# Antibody Fv variants against the putative HNH nuclease YajD

The target is the putative HNH nuclease YajD: MLEHTAEAKKFYKSRAWQKCRATYIQSVFGLCERCSEPGKIVHHKKYINAQNVNDPYITLNHDNLELLCQDCHNKEHFEKYSPLREGFKFDDKGNLVEV

The starting Fv, numbered sequentially along each chain, is: VH: QVQLVQSGAEVKKPGASVKVSCKASGYTIATYFFNWMRQAPGQGLEWMGWILPLFDLITYADKFQGRVTFTLDTSISTAYMELSRLRSDDTAVYYCARPRSGRLVLLYWGQGTLVTVSS VL: DVVMTQSPLSLPVTLGQPASISCRSSQSLLDSDGDQLLHWYLQKPGQSPQLLIYLASNRLSGVPDRFSGSGSGTDFTLKISRVEAEDVGVYYCMQNLGSRFTFGQGTKLEIK

Predicted structure:
């Protein structure tokens, strides 16, 4: 089922992640890489989990990132995992999101 | 598309240092991990470590810790590997490589740089 | 460190016949996502290594379908269904558990 750790939440709030994310969004011109609508979520292709959260080769590697719009992000998760996949997290409002 | 072009062959004496370059083309940003490997004549491949320049993050394989240094010059999209206090058993072809597949697997390899260490 | 052991180290094969290369790791290569972190490379004479198979069984685009990979945990196999002259070279398995890479010793495939 879905697992979240304090370490993963800390990583997504870190300055390193915010810089990595911003740099990646700029490199793909802020566009969803699947449909070319405005991007919203930078998604890790190999999901972040408790075992890899401290490995920058996985967490801060642009080759492990994809920028998606909300619709493509939702489609990816429902098609790939139904029910929820490991590596999903809840946002500050308690909604299920991946990042 | 993506090319990794390495510097030419070098001959060095024991105790010297060598600095091998790996120029990336097809990309304009310095956020890529670069891996370094070597291969002694007639031997297998040996991983030396990787660098992510954006955050000065570096991992060296234990065998090379203390003798190898990875750097990057982002203005010319070039990664460097410097190996110091060379010994005859450092004679090898040195490779740079980087991932592309989204599975973090080394897809793009440089052509290799022969370093010969002899008295 | 994860130790990778290949067998055989030398593999003479008659043209058109099958070939099989074994790779064993000192620990399981299964990661938390269910991926087998084992990959196969071919180094043709005078060339850099080139990726053939990633994540144990996935052929890279452009690799002929006579190449196949299988296995899980600690035991992995690369098969060539019909060896061609262009298949000559050294085959390496490689693991990347924990983003630290180790290679097998290599298997030199030759046409006899």

All structures and binding outcomes described here are predicted by computation, and none has been measured.

Design 1. Heavy N35L+W50I changes two residues that meet target Y57, the asparagine through a hydrogen bond and the tryptophan through packing. The pair is predicted to be damaging relative to the start, which remains the current lead. No reliable pose emerges. Losing both a polar partner and a broad ring may leave the tyrosine poorly supported, although neither mutation can be blamed individually.

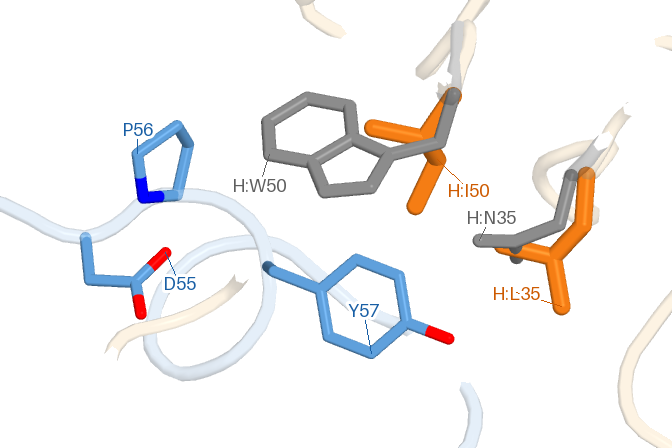
Heavy N35L+W50I is overlaid on the starting pose near target D55, P56 and Y57, with old side chains gray, new ones orange and target residues blue. Throughout, dashed lines are the polar contacts of just the one model drawn; the text follows the consensus of the predictions, so the two can differ.

Design 2. Light S99M replaces a serine that hydrogen-bonds to target D55 and rests against target Y57. The design ranks lower and cannot be placed with confidence. Methionine has no hydroxyl to offer the aspartate, and its length may crowd the site.

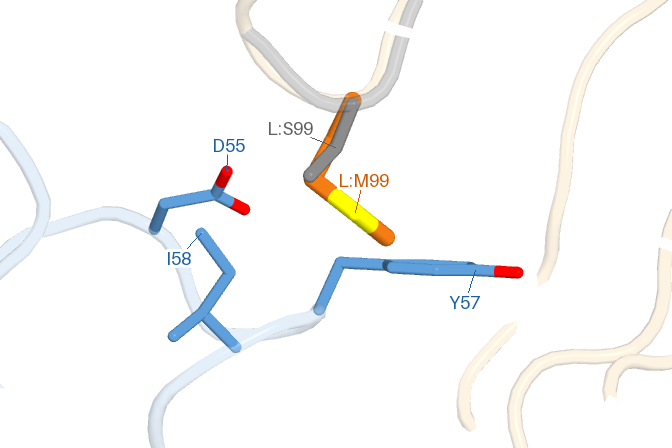
Light S99M is overlaid on the starting pose beside target D55, Y57 and I58.

Design 3. In heavy F55A+G102S, the original phenylalanine lies against target A16, K19, C20 and L60, while the glycine grazes target K45, D63 and N64. The combination is predicted to be damaging and gives no dependable pose. Removing the ring plausibly uncovers a patch between target helices, but the serine may also contribute.

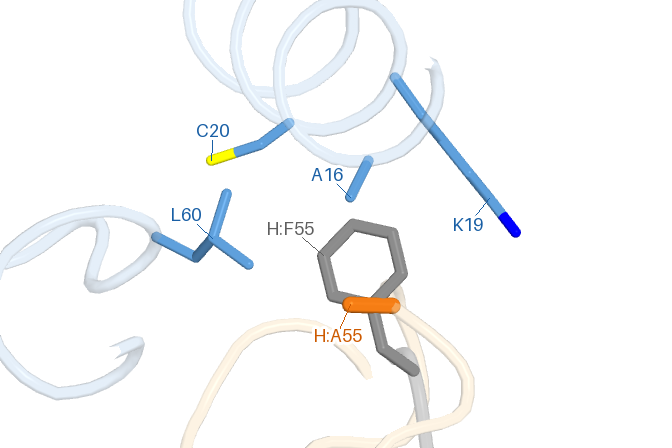
Heavy F55A is shown with target A16, K19, C20 and L60.

Design 4. Heavy G102L alters only that CDR-H3 glycine, at the edge of target K45, D63 and N64. It ranks lower than the current lead. Without a trustworthy pose the reason is uncertain, but the loop may need glycine's small size or backbone freedom.

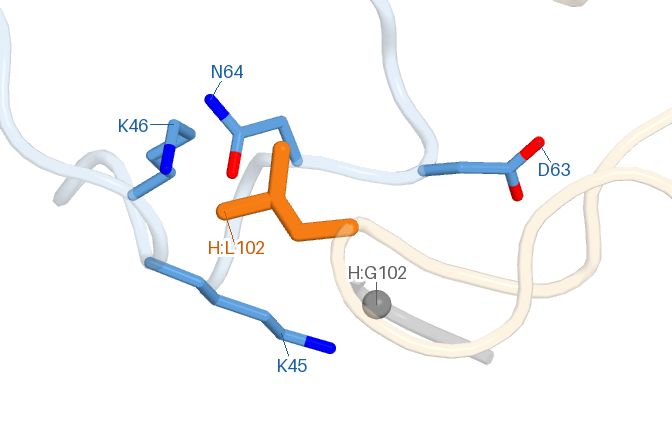
Heavy G102L is overlaid on the starting pose near target K45, K46, D63 and N64.

Design 5. Light D33N neutralizes one of three CDR-L1 aspartates that form salt bridges with target K46. The mutation is predicted to be advantageous, and this design becomes the current lead. The asparagine packs against target K46 and Y47 and hydrogen-bonds to the Y47 backbone, while light S32 gains packing with target Q51. Light D31 and D35 probably satisfy the lysine already, making an amide that can donate a hydrogen bond more useful than a third charge.

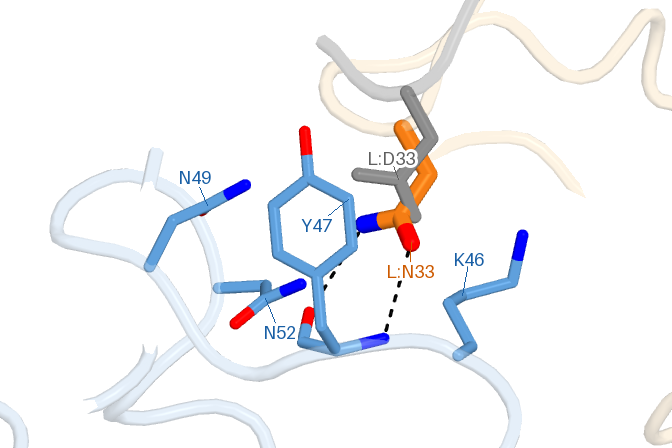
Light D33N is shown with target K46, Y47, N49 and N52.

Design 6. Heavy R103D + light L37N replaces residues that only brush target D63 and K46, respectively. The pair is predicted to be tolerated, ranking about level, and is not carried forward. Light N37 hydrogen-bonds to target K46, which heavy D103 just reaches. Heavy R98 gains a salt bridge to target D63, and heavy S101 bonds to target K45 and the D63 backbone. Losses may offset these gains: heavy L54 leaves target K19, heavy L104 leaves target I58, and heavy G102 loses its backbone bond to target D63.

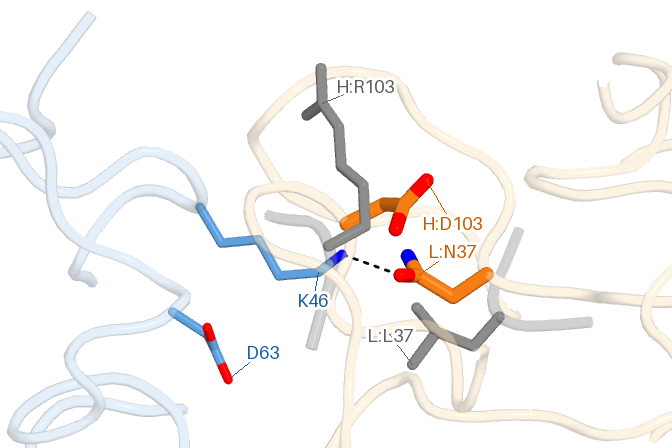
Heavy R103D + light L37N is shown with target K46 and D63.

Design 7. Heavy L57I+G102S changes a leucine lying on target P56 and the glycine whose backbone, in the current lead, bonds to target D63. The result ranks lower. Isoleucine keeps the proline contact, and serine meets target K45. Although heavy L54 reaches target T23 and heavy R98 pairs with target D63, heavy L104 loses its packing with target N61 and its backbone bond to D63. A disturbed CDR-H3 would fit the lower rank of every glycine replacement so far.

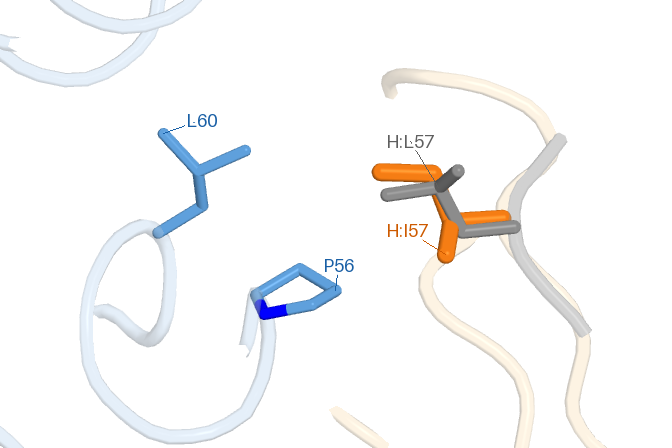
Heavy L57I is shown with target P56 and L60.

Design 8. Heavy Y32H+R100Y+S101K replaces a tyrosine against target H62 and two residues in marginal contact with target D63. This design ranks higher and takes over as the current lead. Heavy H32 keeps the H62 contact, and heavy Y100 has no stable target partner. Heavy K101 forms a salt bridge with target E33, hydrogen-bonds to target Y24 and lies along target D63. That aspartate also pairs with heavy R98, and its bond with heavy G102 now runs backbone to backbone, while heavy L104 gives up target K46 and I58. Lysine's reach and charge offer a likely explanation, though its contribution is not isolated.

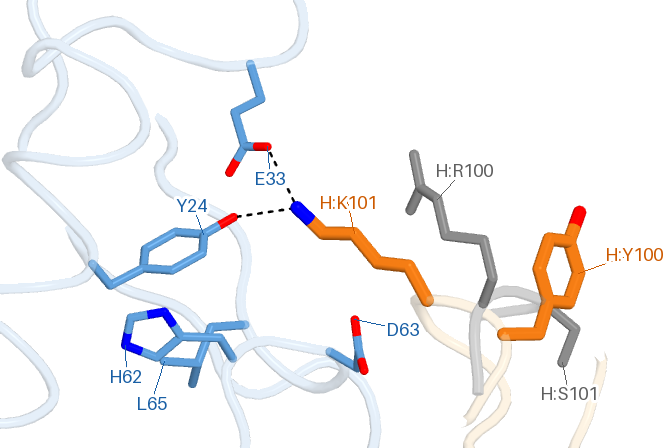
Heavy R100Y+S101K is shown near target Y24, E33, H62, D63 and L65, with the previous binder overlaid on the new pose.

Design 9. Heavy F33Q exchanges a ring that contacts target P56, Y57 and N61 for a flexible amide. It is predicted to be severely damaging, and no convincing pose is found. Glutamine probably cannot reproduce the flat, nonpolar surface that suits the proline and tyrosine rings.

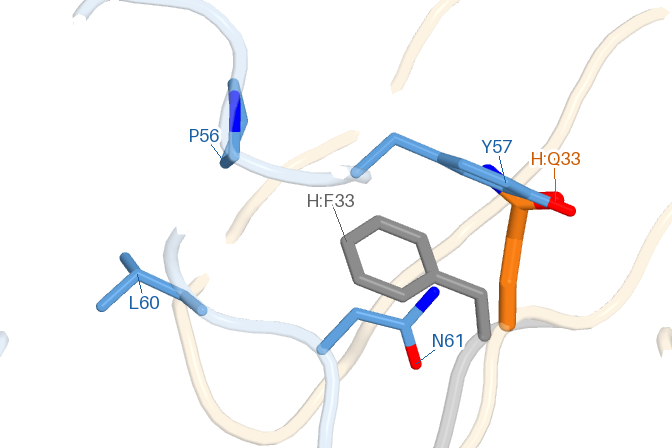
Heavy F33Q is overlaid on the earlier pose beside target P56, Y57, L60 and N61.

Design 10. Heavy H32Y+L57I restores tyrosine beside target H62 and changes the leucine on target P56. The design ranks below the current lead. Both contacts persist, and heavy Y32, L52 and L104 add packing with target D63, L60 and K46, respectively. Light S32 loses a backbone bond to target Y47, but the contacts do not clearly explain the decline.

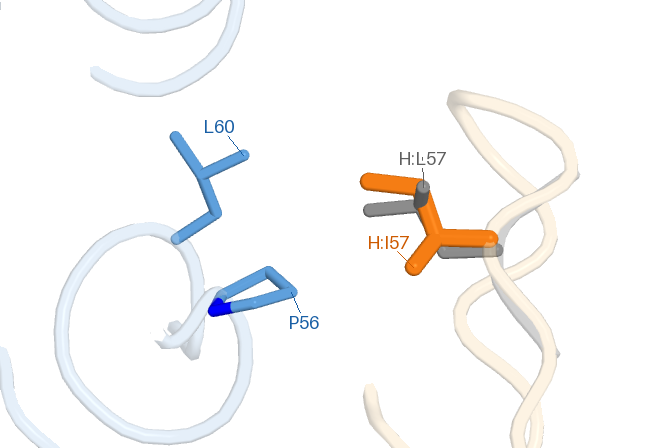
Heavy L57I appears beside target P56 and L60.

Design 11. Heavy L54T+P99Y replaces residues that lean on target K19 and D63, respectively. It ranks far lower. Threonine scarcely reaches the lysine, while tyrosine contacts target Y57 and D63. Reduced nonpolar contact in CDR-H2 and the loss of proline's constraint on CDR-H3 could both matter.

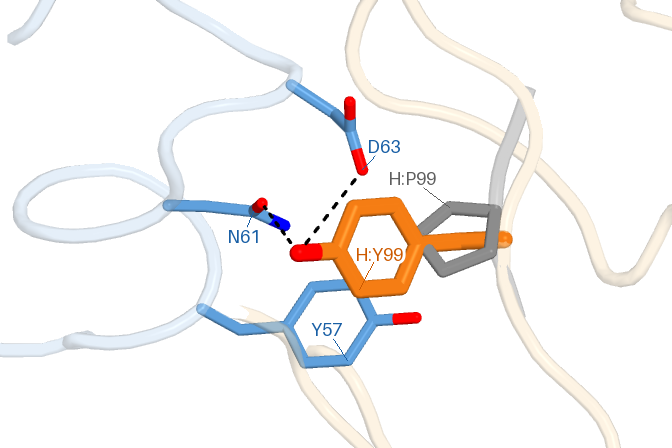
Heavy P99Y is shown with target Y57, N61 and D63.

Design 12. Heavy L57I alone moves the branch point of the side chain on target P56. The mutation is predicted to be tolerated, with little change in rank, and the current lead stands. Isoleucine makes the same contact. This points to heavy H32Y, alone or in combination, as the liability in design 10, and adds suspicion to heavy G102S in design 7.

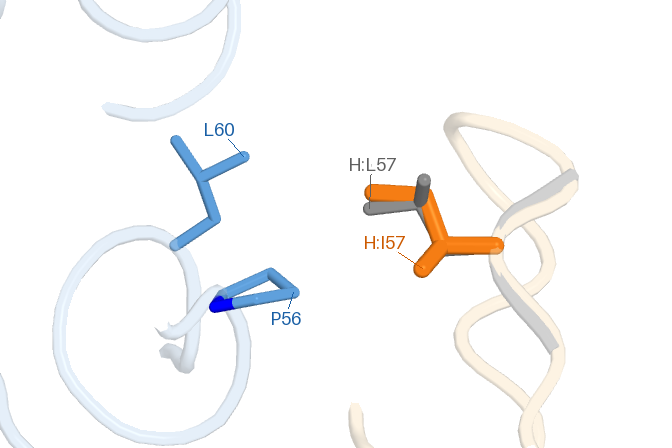
Heavy L57I is drawn next to target P56 and L60.

Design 13. Heavy P99Y alone replaces the proline against target D63. The predicted effect is damaging, even though tyrosine keeps that contact, packs and hydrogen-bonds with target Y57, and heavy L104 regains target K46. Proline's influence on loop shape may outweigh these additions. The larger fall in design 11 suggests that heavy L54T carries a further cost.

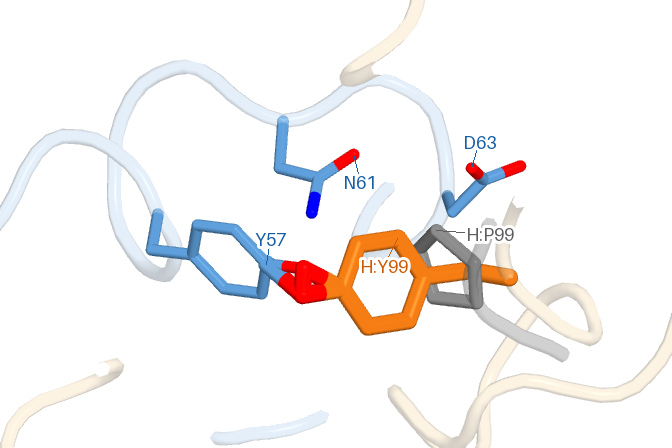
Heavy P99Y appears among target Y57, N61 and D63.

Design 14. Light N33W enlarges the residue that contacts target K46 and Y47 and bonds to the Y47 backbone. The design ranks much lower. Tryptophan preserves these interactions and reaches target N52, but neighboring light S32 loses its backbone bond to target Y47 and its packing with target Q51. The bulky ring may unseat CDR-L1.

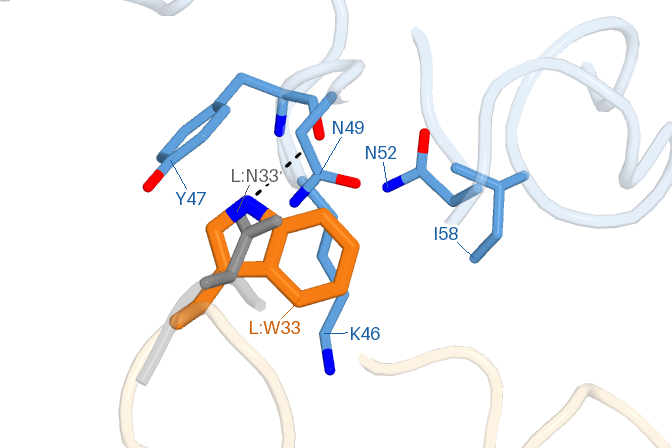
Light N33W is shown with target K46, Y47, N49, N52 and I58.

Design 15. Heavy R103P+L107A changes two CDR-H3 residues that lack persistent target contacts. The pair is predicted to be advantageous and enters the current lead. Neither new residue engages the target steadily, yet heavy P99 gains packing with target Y57 and heavy K101 bonds to the backbone of target L65, while light S32 loses its backbone bond to target Y47. The benefit is probably indirect, through loop shape, and cannot be assigned to either mutation.

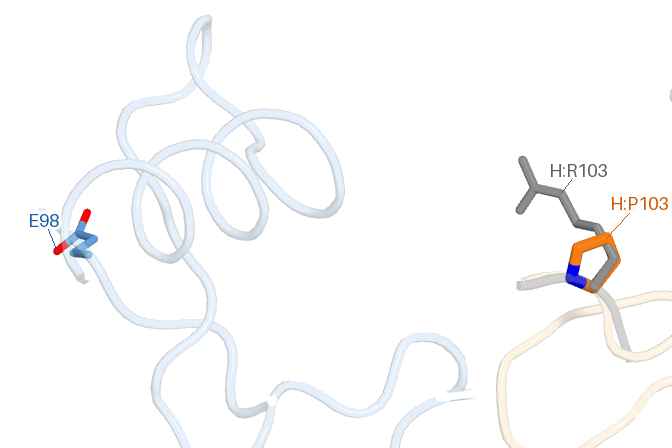
Heavy R103P is shown with target E98.

Design 16. Heavy F33Y+K101L alters the ring against target P56, Y57 and N61 and the lysine that engages target Y24, E33, D63 and L65. The prediction is strongly damaging, with no reliable pose, so the current lead is retained. Leucine cannot supply lysine's salt bridge or side-chain hydrogen bonds, and the added hydroxyl may fit poorly at heavy position 33. Either could account for the fall.

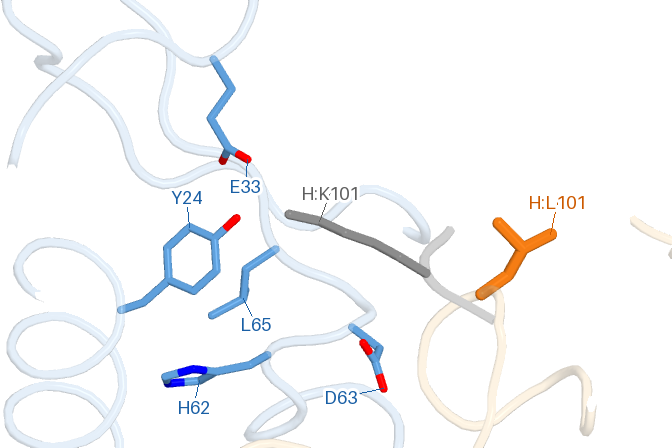
Heavy K101L is overlaid on the earlier pose near target Y24, E33, H62, D63 and L65.

The best of the series is design 15, which carries light D33N and heavy Y32H+R100Y+S101K+R103P+L107A. It ranks far higher than the start, and its interface is predicted with moderate confidence.

Its sequence is: VH: QVQLVQSGAEVKKPGASVKVSCKASGYTIATHFFNWMRQAPGQGLEWMGWILPLFDLITYADKFQGRVTFTLDTSISTAYMELSRLRSDDTAVYYCARPYKGPLVLAYWGQGTLVTVSS VL: DVVMTQSPLSLPVTLGQPASISCRSSQSLLDSNGDQLLHWYLQKPGQSPQLLIYLASNRLSGVPDRFSGSGSGTDFTLKISRVEAEDVGVYYCMQNLGSRFTFGQGTKLEIK

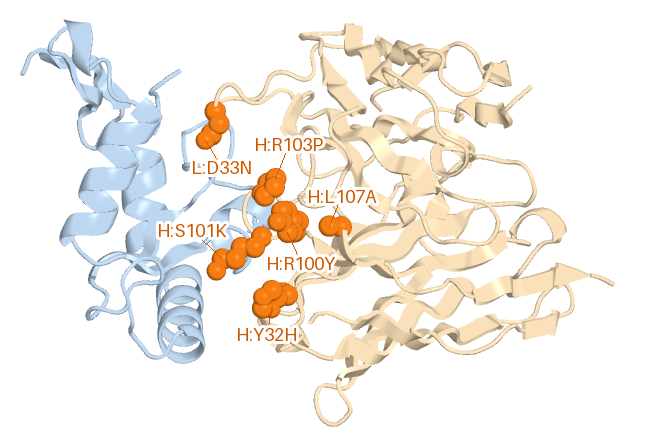
The final complex is shown with the target pale blue, the binder pale orange and side chains that differ from the start as orange spheres.

Against YajD, the predictions favor aromatic and nonpolar packing flanked by specific polar contacts. Heavy F33, W50, P99 and L104 and light F101 gather around target Y57, with the small hydroxyl-bearing light S99 serving target D55. Heavy F55 covers target A16, K19, C20 and L60, supported by leucine at heavy 54 and either leucine or isoleucine at heavy 57. Beside target H62, histidine appears preferable to tyrosine at heavy 32.

The favored polar arrangement places positive heavy K101 and R98 opposite target E33 and D63, and negative light D31 and D35 opposite target K46, with a compact amide at light 33 for the backbone of target Y47. CDR-H3 fares best with heavy P99 and G102 retained and the heavy P103 and A107 pair present. The predictions disfavor glutamine at heavy 33, tryptophan at light 33, methionine at light 99, and combinations that strip the heavy-chain aromatic contacts or the charge at heavy 101. Added contacts are not enough to raise predicted binding when they appear to come at the expense of loop shape.